How does a binder grip a surface made largely of loops, where exposed backbone groups and charged side chains are already well served by water? It must offer them new polar partners while covering the nonpolar patches in between. That is the challenge at this site on a bacterial rhodanese domain-containing protein, and the binder is a nanobody. All structures and mutation effects described here are computed, not measured.

Target sequence: MHKTISTEELKKKLDARGADFILVDVLSKEKYAARHVPGAKNIPETPDYAKTFEAALQVPKETEIAVYCSSSTCHASVRAADTLEKAGYTNVLHYKDGIAGWEQAGLAFTPAE

Starting nanobody: QVQLVESGGSLVQPGGSLRLSCAASGRTYLINVVGWFRQAPGKEREFVAAIEWDGGSTNYADSAKGRFTLSRDNTKNTVYLQMNSLKPDDTAVYYCAAMRYGPPSPRPEDYDYWGQGTQVTVSS

Structure prediction before any mutation:
């Protein structure tokens, strides 16, 4: 079981603008471009995710990282979190409610509208 | 921990074109949005345009729409502002700025890092 983060906790972290927190959308480039949580980086979940992640972000292993996909039934974010933990990342959070949870809370996406 | 350097500012005639560059260095993974602002003498800093680093979504001020185009080269950690059909009221110091979070914002207070500026002068 991965540590989880709620929509409210995630919004609080994003509003605080902390330098050592990184939010990652693991959906395809196309889905990310259509809409995503503001401030999220896009690193699509693939079988080689640890390698892809490390090539995209060169951050310390203790960096606080939250991952999400479309909803609580989307497995890509669980696989991404598991892969990062196995690769030695020690502070991985799962935003399991994802896009659906953000939308249900009435929060804005990028791009707007 | 992020450094931004603008370049490409110059003197041009009305109707001319310029391309400004904003090169980022340091902890560039902190950058989610790059924006351009400008300030003419005696005026407040004005939003020009902003682009999201990964998703490519953009926001353009009304004064820039149709004339200015943002692009990015992530392999060089650089954002470009292509300015066409330049007018005397485009004369200003142009600043590059970067945000860590949020959508491309027109508000200067949302930007965490700022460059030193590059002068653009449009005069016959």

Numbering runs sequentially along each chain, without an antibody scheme. Each round mutates the working design, the best nanobody so far, and is judged against it.

Problem. Round 1 makes S57L in CDR2, where serine only grazes target T110 and P111. What does leucine do here?

Solution. It brings a predicted gain and joins the working design. L57 rests against target P111, probably adding nonpolar contact that the short serine cannot supply.

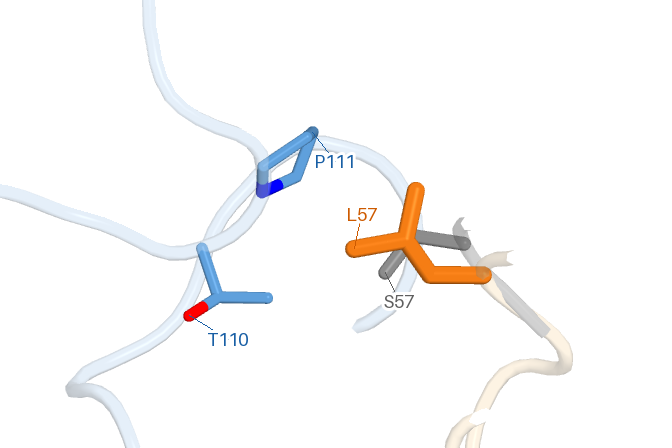
S57L beside target T110 and P111, with the old side chain gray, the new one orange and target residues blue. Here and below, any dashes link polar atoms that lie close in one sampled model; some don't hold up in repeat predictions, and the text doesn't count them.

Problem. Round 2 makes L30F in CDR1, where leucine lies against target A19. How does an aromatic ring compare?

Solution. The prediction is essentially unchanged, so leucine stays. F30 touches target A19, D20 and I22, but the wider contact yields no evident advantage.

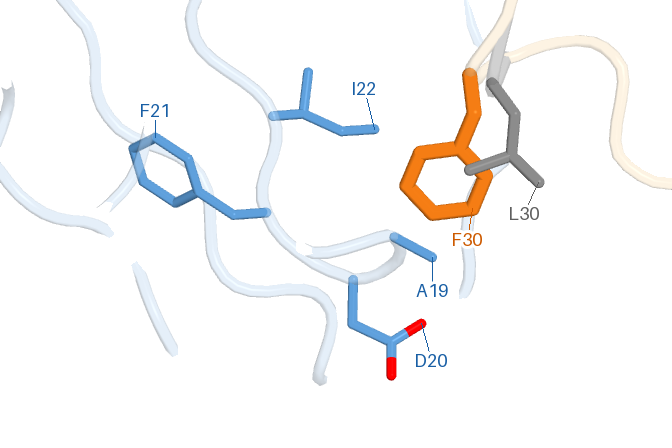
L30F with target A19, D20 and I22.

Problem. Round 3 makes G55F in CDR2, where glycine lightly brushes target Y32 and A33. What follows from adding a side chain?

Solution. A large predicted loss follows, with no reliable binding pose. The ring may lack room, or the loop may need glycine's backbone freedom.

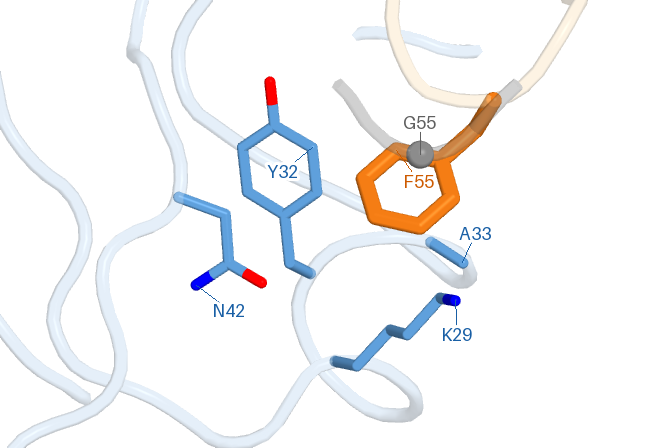
G55F near target Y32 and A33.

Problem. Round 4 makes Y101R in CDR3. Tyrosine leans on target R17 and hydrogen-bonds to the G18 backbone. How does arginine fare?

Solution. It is computed to be strongly favorable and is kept. R101 hydrogen-bonds to the backbone of target K13 and L14 and contacts L14 and G39. Arginine plausibly suits the carbonyls exposed at this helix end. Elsewhere, nanobody N32, R100 and P103 gain contacts with target K41, A19 and T110 respectively, while nanobody L30 loses target A19.

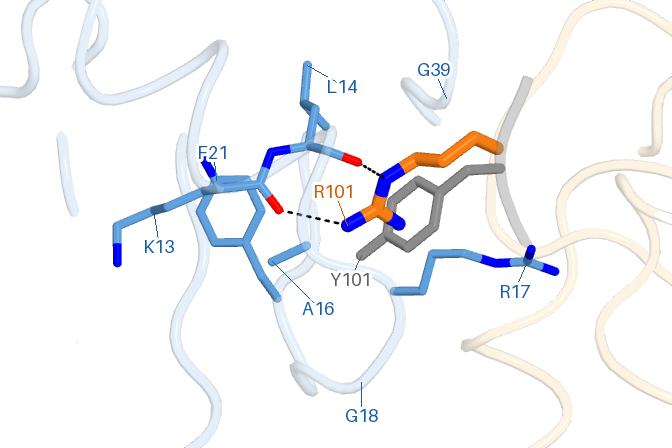
Y101R among target K13, L14, R17, G18 and G39.

Problem. Round 5 makes E52G in CDR2, where glutamate hydrogen-bonds to target H36. What is the effect of removing the side chain?

Solution. The predicted loss is large, and the complex cannot be placed with confidence. Glycine gives up the bond to histidine, a likely anchor, and may also loosen the loop.

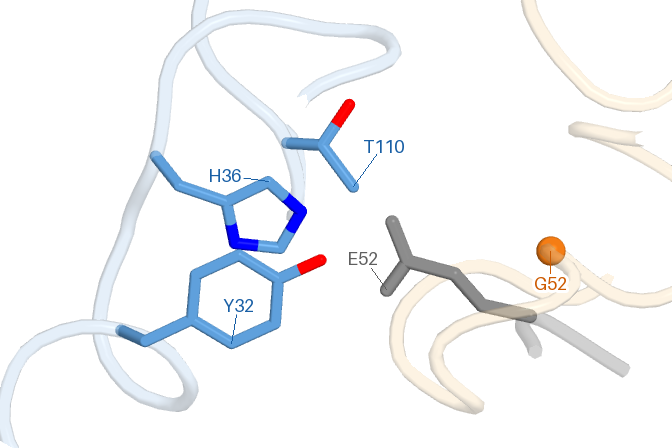
E52G near target Y32 and H36.

Problem. Round 6 makes Y29Q in CDR1. Tyrosine covers target I22, V59 and P60, and its backbone hydrogen-bonds to K41. How does glutamine compare?

Solution. It is computed to be highly unfavorable, leaving the pose uncertain. A flexible polar chain is probably a poor cover for this hydrophobic patch.

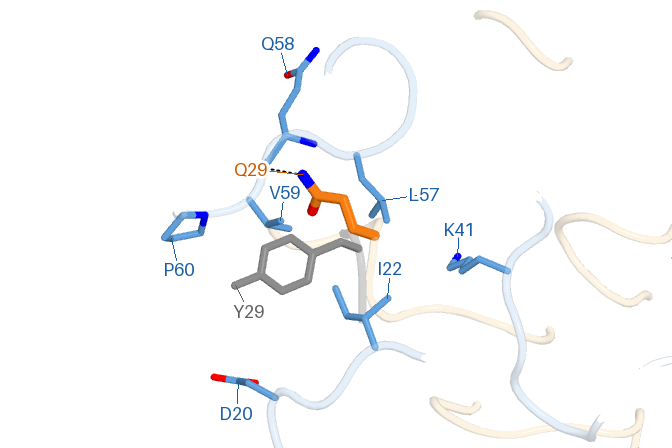
Y29Q with target I22, K41, V59 and P60.

Problem. Round 7 makes R100L in CDR3, where arginine hydrogen-bonds to the backbone of target R17 and A19. What happens with leucine?

Solution. The result is a predicted loss. L100 merely skims target R17, and nanobody N32 loses its bond to target K41. Leucine's lack of side-chain hydrogen-bond donors is the likely cause.

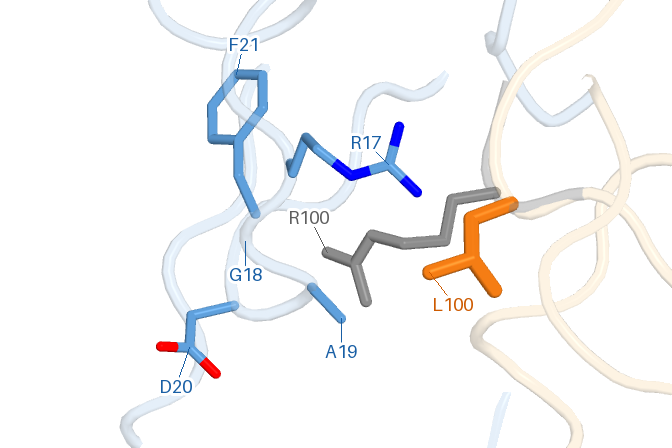
R100L beside target R17 and A19.

Problem. Round 8 makes N32R in CDR1. Asparagine sits against target G39 and hydrogen-bonds to both its backbone and K41. How does arginine fit?

Solution. A large loss is predicted, and no dependable pose emerges. Arginine is probably too long for this close fit, and it would bring positive charge near target K41.

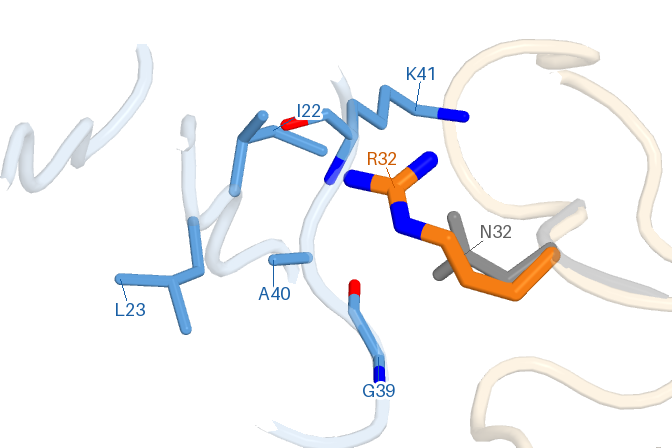
N32R laid onto the earlier design's pose, near target G39, A40 and K41.

Problem. Round 9 makes N32Q, replacing the same partner of target G39 and K41. What does one extra methylene change?

Solution. This too is computed to be very unfavorable. Q32 still touches target G39 but bonds to the A40 backbone in place of the two original partners. Both substitutions suggest that asparagine's exact reach matters.

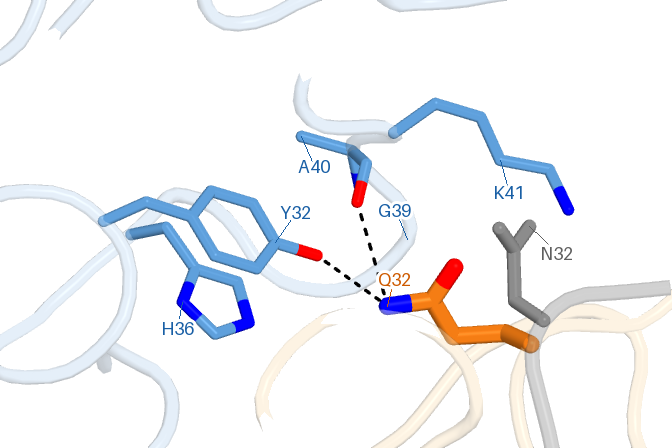
N32Q with target G39, A40 and K41.

Problem. Round 10 makes D54L in CDR2. Aspartate contacts target Y32 and hydrogen-bonds to the N42 backbone. What does a nonpolar replacement do?

Solution. It produces a large predicted loss. L54 lies against target K41 instead, and giving up both original partners may explain the cost.

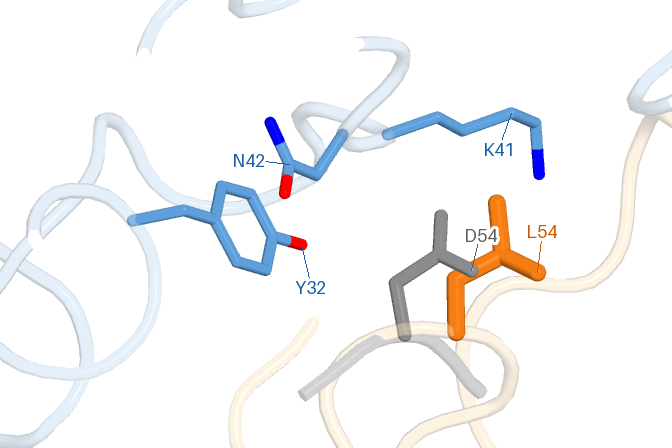
D54L among target Y32, K41 and N42.

Problem. Round 11 makes D54Y at that same contact with target Y32 and N42. How does tyrosine fare?

Solution. The computed outcome is neutral, and aspartate stays. Y54 spreads across target Y32, K41 and N42, though nanobody N32 and P103 lose packing on target G39 and T110 respectively. Negative charge thus seems dispensable here, while contact with target Y32 and N42 may be what counts.

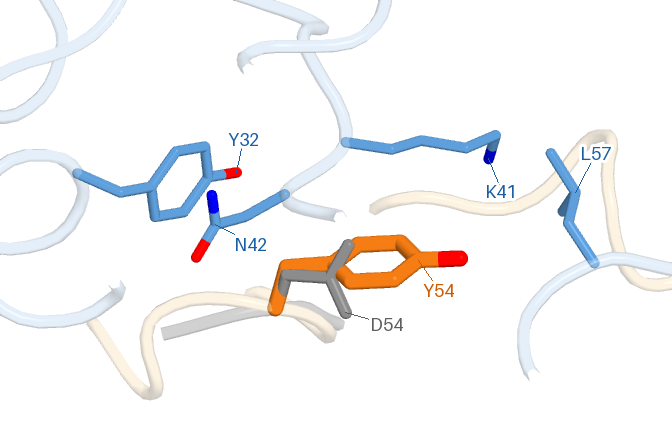
D54Y among target Y32, K41 and N42.

Problem. Round 12 makes G102D in CDR3, where glycine has only faint contact with target P38, G39 and T110. What comes of placing aspartate there?

Solution. The predicted loss is large. D102 does touch target P38 and hydrogen-bond to T110 and the G39 backbone. However, nanobody N32, R101 and P103 lose contacts with target K41, L14 and T110 respectively, and R101 nears the positive target R17. The new bonds seem to come at the expense of the surrounding fit.

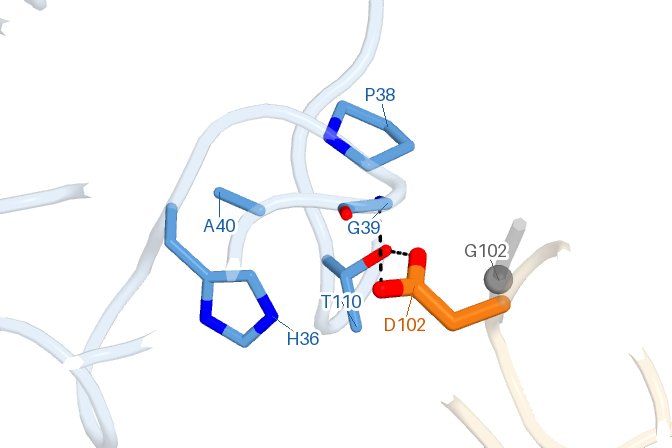
G102D with target P38, G39 and T110.

Problem. Round 13 makes L30F with R101 now present, and leucine only grazing target D20 and I22. What does the ring do in this setting?

Solution. Here it gives a predicted gain and enters the working design. F30 settles on target D20 and I22, nanobody Y29 reaches target Q58, and nanobody R100 forms a salt bridge with target D20. The ring may fill space left by the shift after Y101R, which would explain the contrast with round 2.

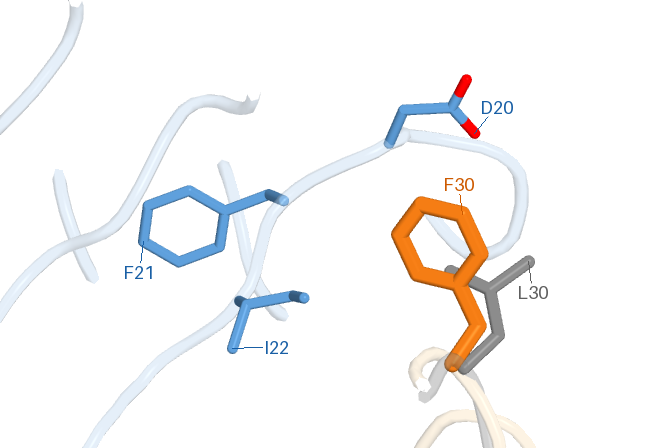
L30F beside target D20, F21 and I22.

Problem. Round 14 makes E52M, again replacing the hydrogen-bond partner of target H36. How does a side chain of similar length compare?

Solution. Methionine is computed to be strongly unfavorable, with no trustworthy pose. Taken with the glycine result, this suggests that the position needs its polar group and that bulk alone is insufficient.

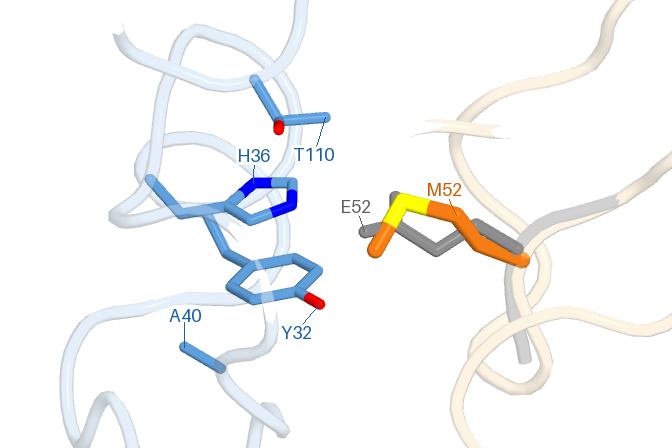
E52M laid onto the earlier design's pose, near target Y32 and H36.

Problem. Round 15 makes Y111R in CDR3, where tyrosine just brushes target R17. What does a positive charge do here?

Solution. The prediction holds about level, so tyrosine stays. R111 is just as peripheral. Nanobody E52, D54 and R101 add contacts with target H36, N42 and A16 respectively, without evident benefit.

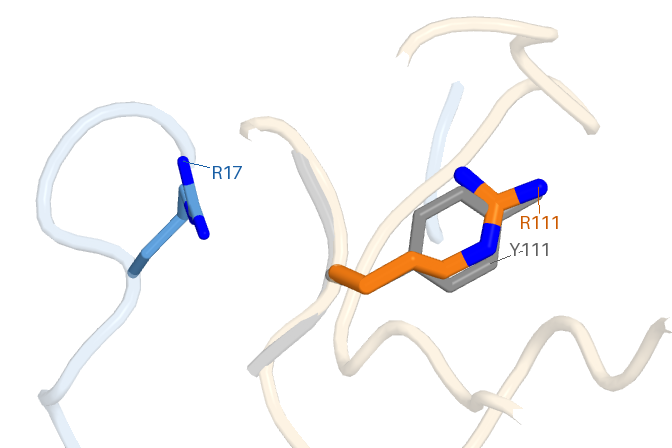
Y111R near target R17.

Problem. Round 16 makes R100L with F30 present. Arginine now pairs with target D20 and hydrogen-bonds to the A19 backbone. What is leucine's effect?

Solution. This time the predicted loss is large. L100 rests on target A19, while nanobody Y29 loses target I22, L57 and Q58. Forfeiting the salt bridge and disturbing that patch may explain the steeper cost than in round 7.

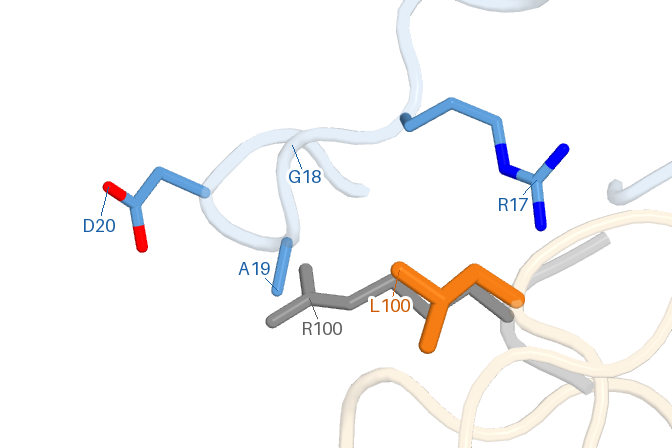
R100L beside target A19 and D20.

Problem. Round 17 makes Y111N at the light contact with target R17. How does a small polar residue compare?

Solution. No appreciable change is predicted, and it is not adopted. N111 hardly reaches target R17, while nanobody E52 and R101 add contacts with target H36 and A16 respectively. Position 111 probably contributes little directly.

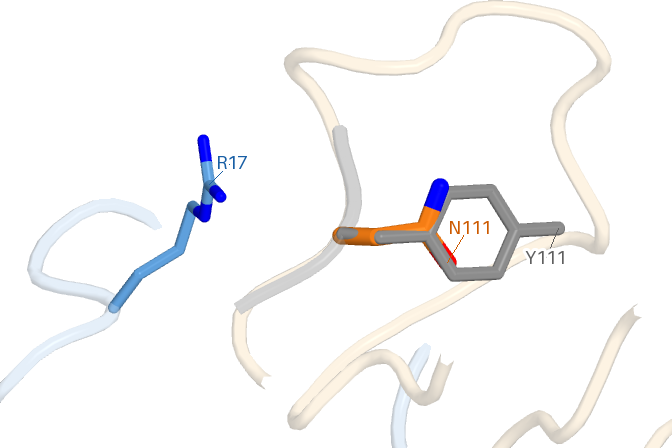
Y111N near target R17.

Problem. Round 18 makes R100W, replacing the partner of target A19 and D20. What does a large aromatic residue do?

Solution. It brings a large predicted loss and an unresolved pose. Tryptophan cannot form the salt bridge, and its rigid rings may crowd the target loop.

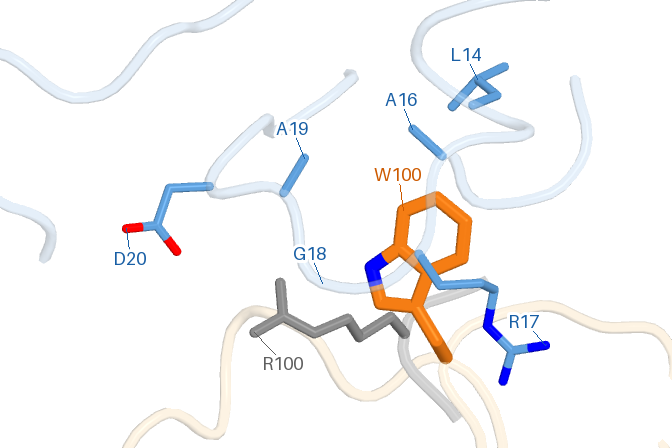
R100W near target R17, A19 and D20.

Problem. Round 19 makes R100N at the same link to target A19 and D20. How does a neutral hydrogen-bond donor fare?

Solution. It is computed to be unfavorable. N100 only skims target A16, G18, A19 and G39. Nanobody F30 gains target F21, but nanobody R101 loses its hold on target K13 and L14 and approaches R17. All the replacements at position 100 point to a need for arginine's reach and charged, hydrogen-bonding tip.

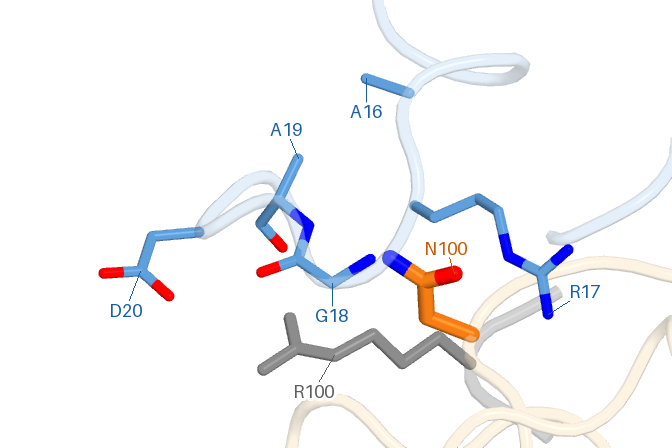
R100N with target A16, G18, A19 and D20.

The best design overall carries S57L, Y101R and L30F. It shows a large predicted gain over the start, and its interface is modelled with confidence.

Final nanobody: QVQLVESGGSLVQPGGSLRLSCAASGRTYFINVVGWFRQAPGKEREFVAAIEWDGGLTNYADSAKGRFTLSRDNTKNTVYLQMNSLKPDDTAVYYCAAMRRGPPSPRPEDYDYWGQGTQVTVSS

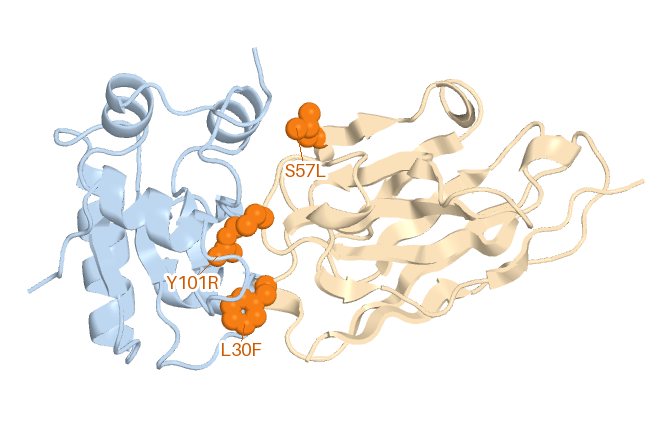
The final complex, with the target pale blue, the nanobody pale orange and the side chains changed from the start as orange spheres.

For this target, the predictions favor two arginines in CDR3: R101 for the backbone of target K13 and L14, and R100 for target A19 and D20. They favor aromatic rings in CDR1, with Y29 over the patch around target I22, V59 and P60, and F30 on target D20 and I22 once R101 is present. Nanobody L57 adds nonpolar contact with target P111.

The favored polar contacts are specific: nanobody N32 for target G39 and K41, and nanobody E52 for target H36. Position 54 accepts aspartate or tyrosine, both of which touch target Y32 and N42, and position 111 tolerates varied side chains. Nanobody R27 and D112 form modelled salt bridges with target D20 and R17 respectively, though neither is tested by mutation.

The predictions argue against lengthening nanobody N32, trading away the Y29 ring, removing the charged groups at 52 or 100, placing leucine at 54, or replacing the glycines at 55 and 102 with phenylalanine and aspartate respectively. Added contacts appear to help only when the surrounding fit survives.